# Nanobody design review: an MBL fold metallo-hydrolase

The target was a metallo-hydrolase with the metallo-β-lactamase (MBL) fold, possibly a single domain of the protein. Its binding site combined largely hydrophobic strands with a neighbouring helical face and charged loop residues.

Target sequence: MKITWFGGTTVRVHLGGMILVVDAAGAPTGIDQAELLSGADRSVSLSSPDPSLSVIDPTGWRPRRVRRAIDENEREEPVELFLIGDGSLLIEAVGEPPLVLLCGPPPRFGRWADDSVLVMFGAGEEMAASATLLLDIARPRLIVLAAPESEVDPAISAIAEHLGGAGLVALETGLALEV

Starting nanobody (VHH): EVQLLESGGGLVQAGDSLRLSCAASGRTFSDYDMGWFRQAPGKEREFVAAILRDSRIKYYADSVKGRFTISRDNAKNTVYLQMNSLKPEDTAIYYCAARAGQYFTRPRPFKRFDYWGQGTQVTVSS

This is the structural model for those sequences.
Amino acid sequence: MKITWFGGTTVRVHLGGMILVVDAAGAPTGIDQAELLSGADRSVSLSSPDPSLSVIDPTGWRPRRVRRAIDENEREEPVELFLIGDGSLLIEAVGEPPLVLLCGPPPRFGRWADDSVLVMFGAGEEMAASATLLLDIARPRLIVLAAPESEVDPAISAIAEHLGGAGLVALETGLALEV
Amino acid sequence: EVQLLESGGGLVQAGDSLRLSCAASGRTFSDYDMGWFRQAPGKEREFVAAILRDSRIKYYADSVKGRFTISRDNAKNTVYLQMNSLKPEDTAIYYCAARAGQYFTRPRPFKRFDYWGQGTQVTVSS
Repeated sequence: MKITWFGGTTVRVHLGGMILVVDAAGAPTGIDQAELLSGADRSVSLSSPDPSLSVIDPTGWRPRRVRRAIDENEREEPVELFLIGDGSLLIEAVGEPPLVLLCGPPPRFGRWADDSVLVMFGAGEEMAASATLLLDIARPRLIVLAAPESEVDPAISAIAEHLGGAGLVALETGLALEV
Repeated sequence: EVQLLESGGGLVQAGDSLRLSCAASGRTFSDYDMGWFRQAPGKEREFVAAILRDSRIKYYADSVKGRFTISRDNAKNTVYLQMNSLKPEDTAIYYCAARAGQYFTRPRPFKRFDYWGQGTQVTVSS
């Protein structure tokens, strides 16, 4: 998967052969909306989510690969979106790790979170607190801090000793992260 | 100490492909994050791509994403830059770079590269 951060909670994600844009309307001043949305297959808002999106309990959720071992012949959407917690999003695509966009305190997760890529936003103190709570119950493949350098630096210092085996990276504007 | 030697540069036409290689000498290559930078005439050196010591994690400048691919072979102490769909704007001297990651600072992909190669020229004609 590839993730490009534009500031705030605005991201463009390439996964499962699809392009998803999150919070395009909230993008920082100077971001070209037409370019941001160019080629996008879906656009979603975290603050005003589409009411047709499924709300799930992430503790009980199971990846499609586990479910599909039982039901091989069903057609599937390339990318599925689920609302979890307040303002957070779980994104699933075949052949990709689960992607979480976490905008508030972490909910409880199932075992699937140990393979996940988890993107955090906001103030460094809040990201550090959320990551510390999360790392008590899961070891994601990768934690991604999508925030300005002034918020990322103190968050890294607070999180690093709790990582165990989880990866930790920052995401800066003008860069594409490939996972 | 690590020493870096780039190869694979040359003159090509727009739309062509090139693969750059960077051979590293050193016993702990697998502990280094590796990167590619470039410098066009009269411009500052700019970040192109990085691959962290966890070979799954890669960064690309927005100007090269979808066209360039960074990879590494730790058994051969080599990092590669596959450059496809080359444009005249890609004309530059390309530098291989390495950094020893600290646990607390490894998330920043384009800062604190301590070791540099001599560079290899890539020229893309229209």

Residues are numbered sequentially along each chain, not by an antibody scheme. All structures and effects on binding were computed from a model's assessment of the interface, not measured. Each design altered the running best, and a substitution was carried forward only where stated.

## CDR2 and CDR3 along the strands

The first design, I57F, changed a CDR2 isoleucine that rested against target L142. Predicted affinity fell sharply. The variant could not be placed reliably on the target, perhaps because the space beside L142 was too tight for an aromatic ring.

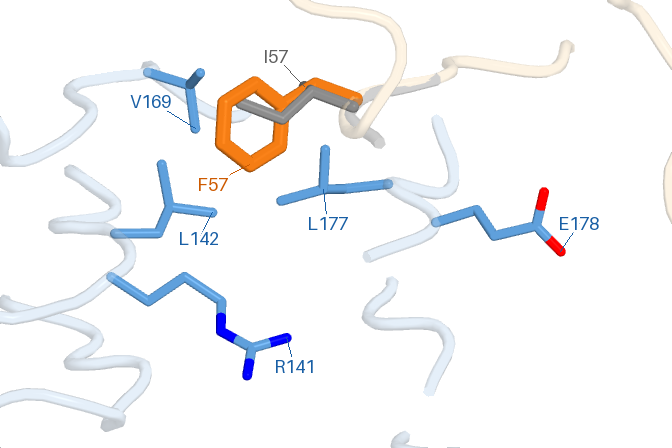
I57F near target L142, V169 and L177, with the old side chain in gray, the new one in orange and target residues in blue. Here and below, any dashes link polar atoms that lie close in one sampled model; the text follows the consensus of the predictions, so the two can differ.

Y103G removed a CDR3 tyrosine that had no consistent contact with the target. The design ranked about level with the running best. Glycine made no contact either, suggesting that the ring contributed little in this pose.

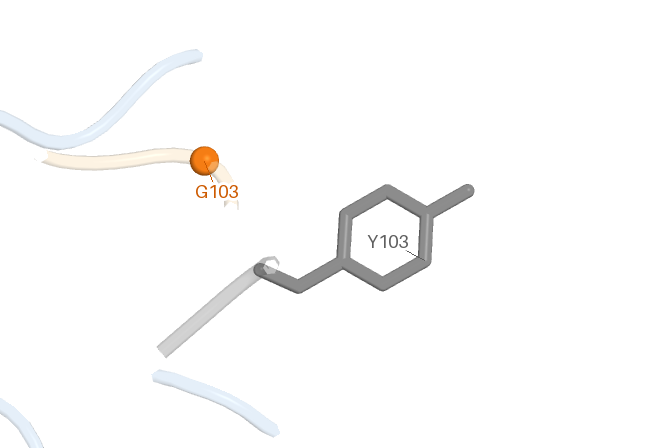
Y103G, with the old binder laid onto the new pose and no target residue close enough to draw.

P107K replaced a CDR3 proline that lay against target I156, V169 and A170 and shared a backbone hydrogen bond with A170. It came out far behind in the prediction, with no dependable binding geometry. A long, charged lysine probably suited this nonpolar patch poorly, and the loop may also have needed proline's rigidity.

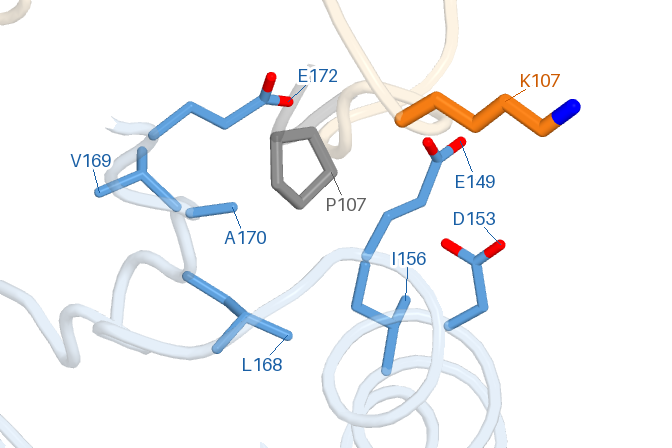
P107K laid onto the earlier pose, near target I156, V169 and A170.

R56Y exchanged a CDR2 arginine that touched target R141, a residue of the same charge. Predicted affinity was essentially unchanged. The tyrosine met R141 and V179, while binder F104 traded target A160 for L168 and binder P107 left I156 and V169. Any relief of repulsion may have been offset by the lost packing.

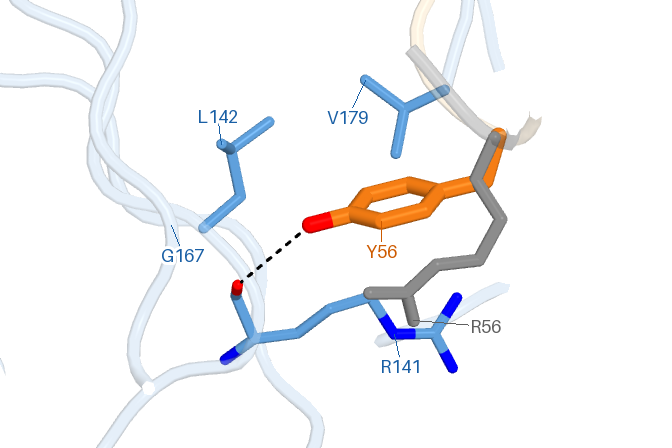
R56Y beside target R141, L142 and V179.

## The acidic patch and its surroundings

R108A shortened a CDR3 arginine that formed salt bridges with target E149 and D153. Predicted affinity rose, and this design became the running best. The alanine only grazed target E172, but the pose shifted: binder Y103 reached L163, and binder F104 left A160 for V152 and I156, while binder P107 lost I156 and V169. The benefit probably came from this reseating of the loop.

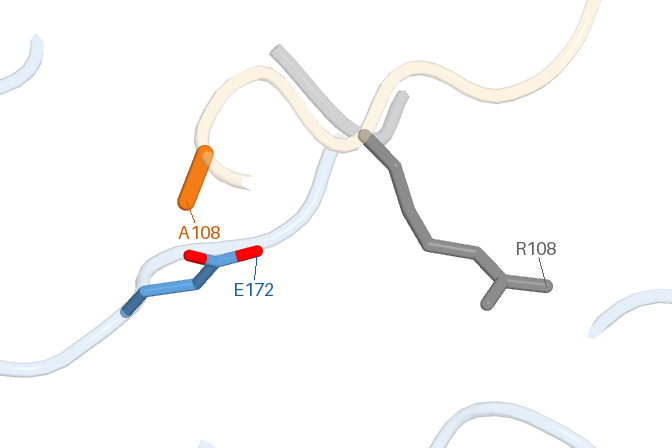
R108A near target E172, with the old binder laid onto the new pose.

P109R changed a CDR3 proline that had originally touched target L175 but now had no stable partner. The design ranked worse. Although the arginine paired with target E149 and binder T105 reached I156, binder F104 lost V152, I156 and L168. The new salt bridge apparently could not repay the loss of hydrophobic packing.

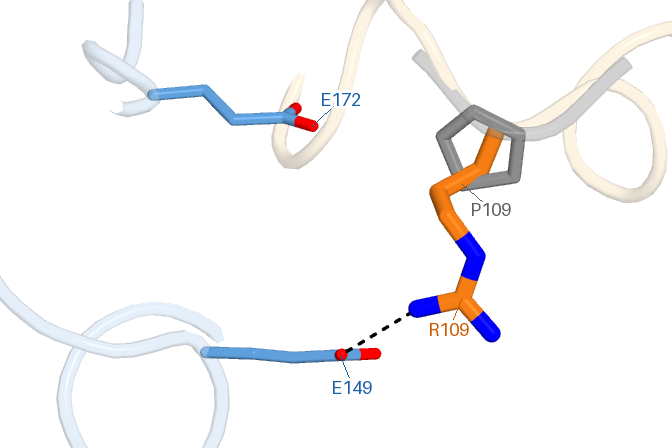
P109R near target E149 and E172.

In CDR2, L52N replaced a leucine in only glancing contact with target V169. It was predicted to diminish binding greatly, and no reliable pose emerged. So light a contact does not explain the drop, though the leucine may have supported the binder's own loops.

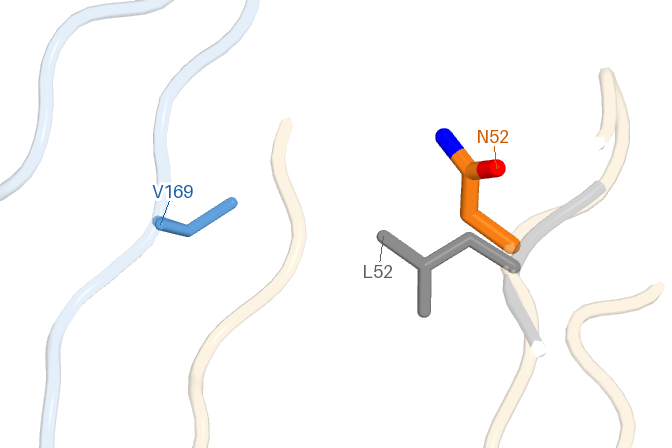
L52N beside target V169.

R106A removed the CDR3 arginine that, in the running best, formed salt bridges with target E149 and D153. Predicted affinity fell. Alanine merely brushed I156, and binder F104 lost V152 and A170. R106 seemed to have taken over the charge pairing from R108, which would explain why one arginine was dispensable and the other useful.

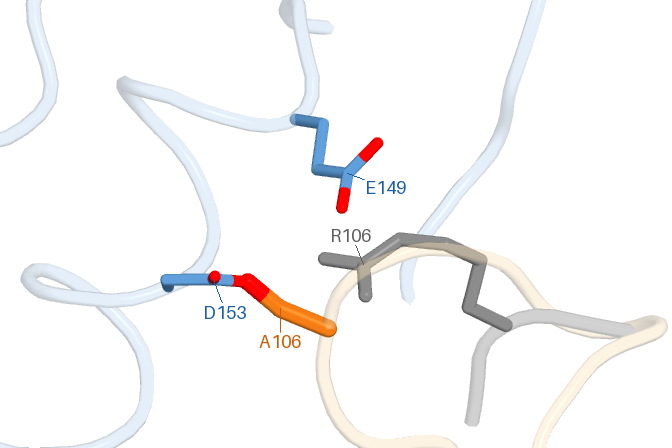
R106A near target E149 and D153, with the old binder laid onto the new pose.

F113Y added a hydroxyl to a CDR3 ring with no lasting target contact. It came out ahead in the prediction and was carried forward with R108A. The tyrosine also stayed off the target, but binder I57 gained V169, binder Y59 gained L175, and binder R112 formed a salt bridge with E149. The effect was presumably indirect, through the set of the loop.

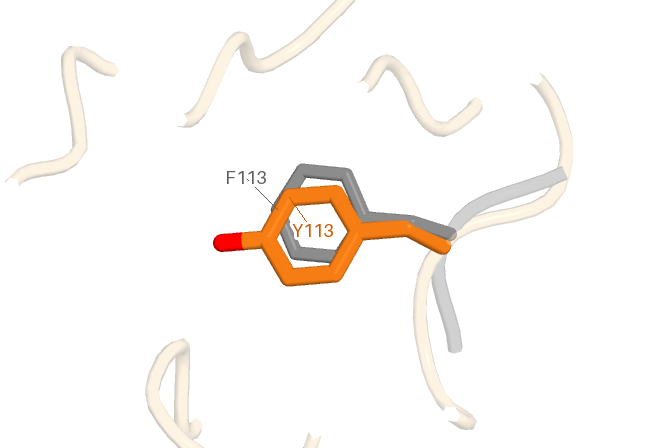
F113Y, with no target residue close enough to draw.

## The surface around target V169 and A170

Y59Q replaced a CDR2 tyrosine that hydrogen-bonded to the backbone of target A170 and leaned on L175 and L177. The design ranked far worse, and its placement became uncertain. Glutamine can form hydrogen bonds, but it probably lacked the reach and the broad nonpolar face of tyrosine.

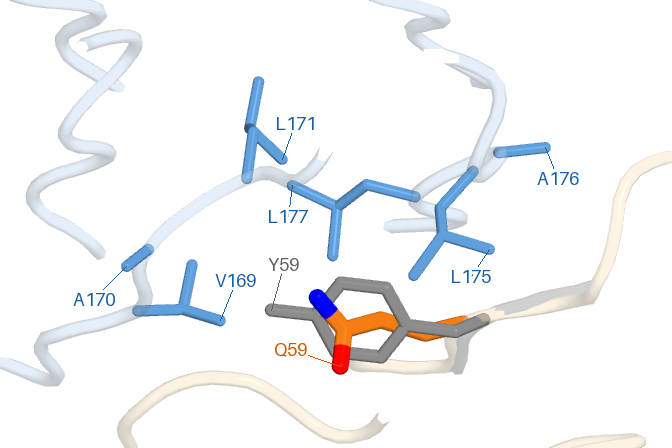
Y59Q among target A170, L175 and L177.

F104Y put a hydroxyl on the CDR3 phenylalanine lying against target I156 and V169. This was expected to reduce affinity greatly. The tyrosine kept only I156, and a backbone hydrogen bond from binder A108 to target E172 disappeared. The polar tip was likely hard to accommodate in this hydrophobic patch.

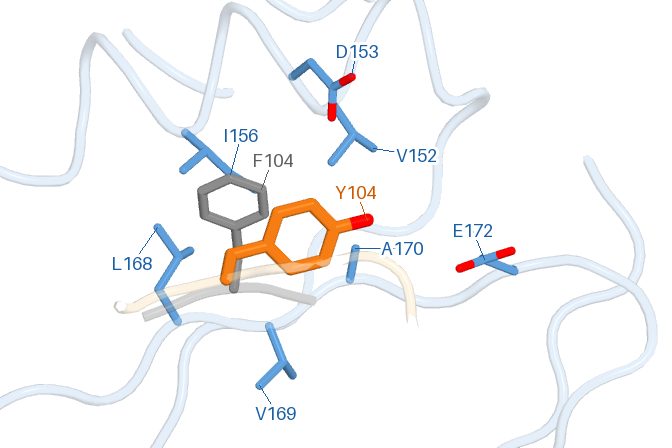
F104Y near target I156, V169 and E172.

F104V swapped the same ring, with its I156 and V169 contacts, for a small branched side chain. It came out behind in the prediction. Valine only skimmed target L168 and V169, although binder R106 gained a hydrogen bond to the backbone of L171. Valine appeared too short to fill the space.

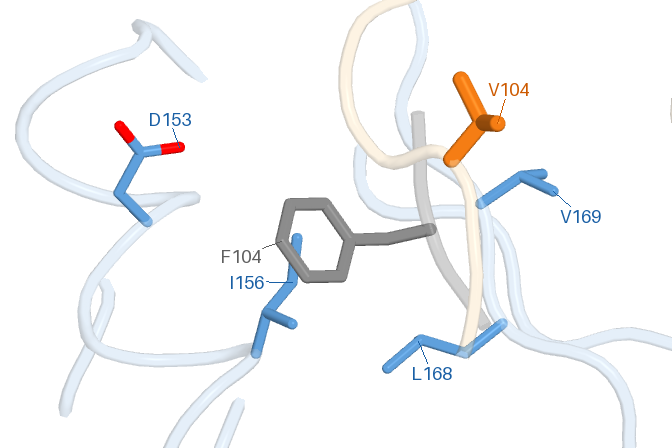
F104V near target I156, L168 and V169.

Y59H placed a different ring where tyrosine had engaged target A170, L175 and L177. Predicted affinity fell steeply, and the complex could not be modelled with confidence. As with glutamine, a shorter, more polar residue probably could not supply both the hydrogen bond and the leucine packing.

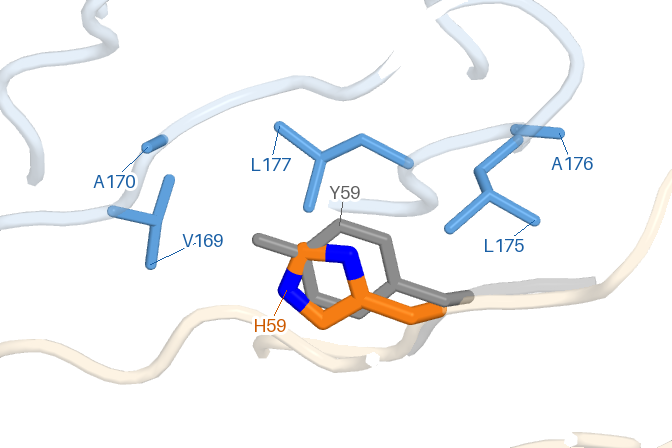
Y59H among target A170, L175 and L177.

## The binder loops over the hydrophobic face

T105M lengthened a CDR3 residue that lightly touched target V169 and A170. The substitution was predicted to diminish binding. Methionine made only marginal contact with L168, binder Y59 lost L175, and binder A108 lost its hydrogen bond to E172. The branched threonine may have helped hold the loop's shape.

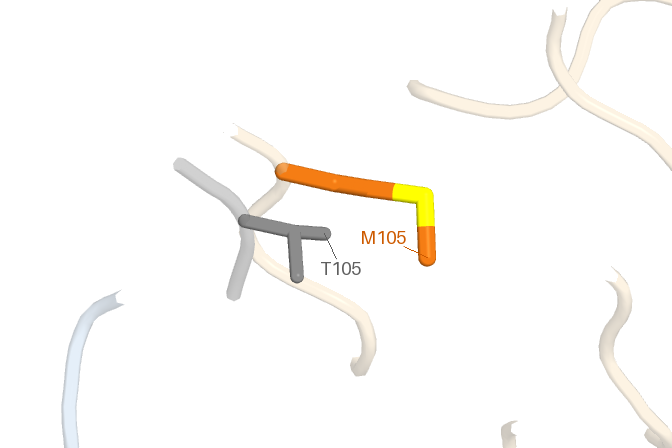
T105M, with no target residue close enough to draw.

I57P changed the CDR2 isoleucine that now contacted target L142 and V169. It ranked far worse. Proline kept both contacts and binder T105 gained V169, but binder Y59 lost L175 and binder F104 lost V169. Proline may have distorted the backbone beside binder K58, which paired with the target strand. Together with I57F, this suggested a need for both moderate size and a strand-friendly backbone.

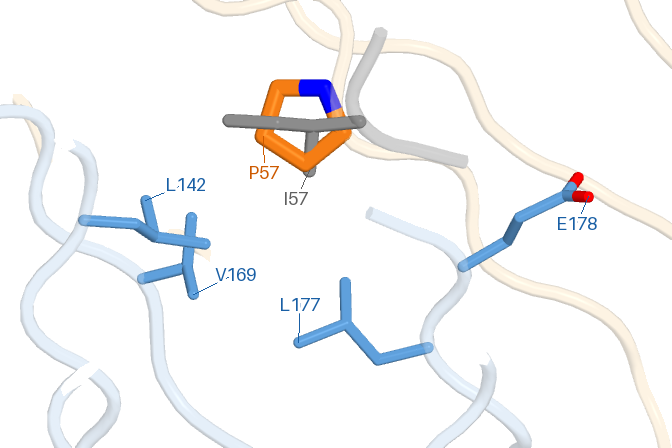
I57P near target L142, V169 and E178.

Q102G removed a CDR3 side chain that had no regular target partner. It was expected to enhance affinity and joined R108A + F113Y in the running best. Glycine made no contact, and the links from binder A108 to target E172 and from binder R112 to target E149 were lost. These changes do not explain the gain, though glycine's flexibility may have helped the neighbouring rings settle.

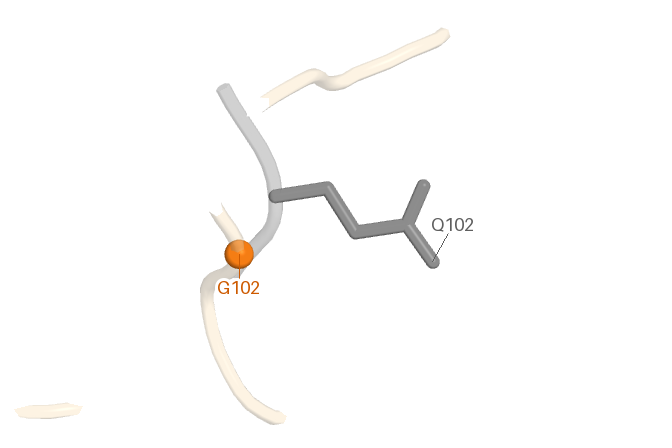
Q102G, with no target residue close enough to draw.

F104Y was then tried on this background, where the phenylalanine nestled among target V152, I156, L168, V169 and A170. Predicted affinity fell. Tyrosine only brushed I156 and L168. Binder R106 touched E172 but lost its salt bridge there, and binder P107 gained L175. Again, the hydroxyl seemed to keep the ring from seating.

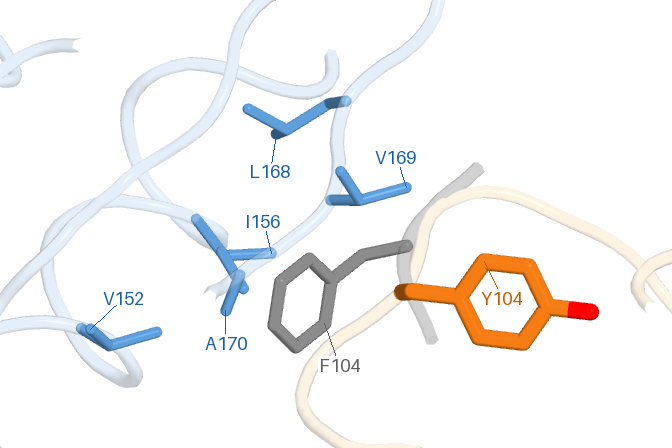
F104Y among target V152, I156, L168, V169 and A170.

## The whole interface

The best design overall was R108A + F113Y + Q102G. It ranked far better than the start, and its interface was predicted with confidence.

Final sequence: EVQLLESGGGLVQAGDSLRLSCAASGRTFSDYDMGWFRQAPGKEREFVAAILRDSRIKYYADSVKGRFTISRDNAKNTVYLQMNSLKPEDTAIYYCAARAGGYFTRPAPFKRYDYWGQGTQVTVSS

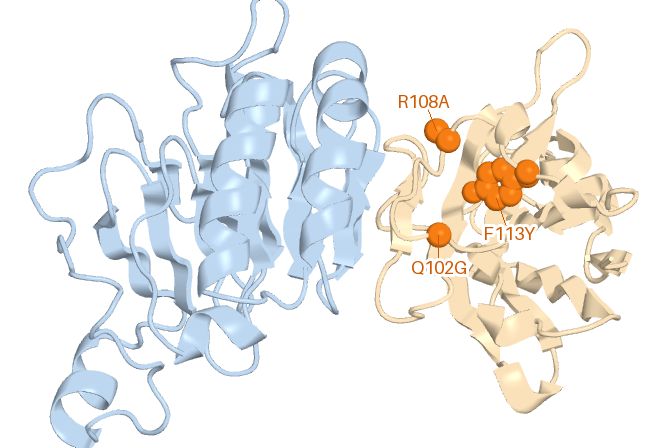
The final complex, with the target in pale blue, the binder in pale orange and the side chains that differ from the start as orange spheres.

In the modelled complex, binder K58, Y60 and D62 paired backbone to backbone with target E178, A176 and G174, respectively. Along this stretch, the predictions favored isoleucine at binder position 57 against target L142, and tyrosine at 59 to reach the A170 backbone while covering L175 and L177. In CDR3, they favored a large, fully nonpolar ring at 104 for the patch around target I156 and V169, and arginine at 106 for target E149, D153 and E172. Small residues at binder positions 102 and 108 and tyrosine at 113 were also preferred, probably for their effects on the loop.

The predictions argued against phenylalanine or proline at binder position 57, shorter polar residues at 59, and a hydroxyl or smaller side chain at 104. They also disfavored the substitutions tried at binder L52, T105, P107 and P109, although some of these residues hardly met the target. An added salt bridge was not favored when it came at the expense of F104's hydrophobic packing.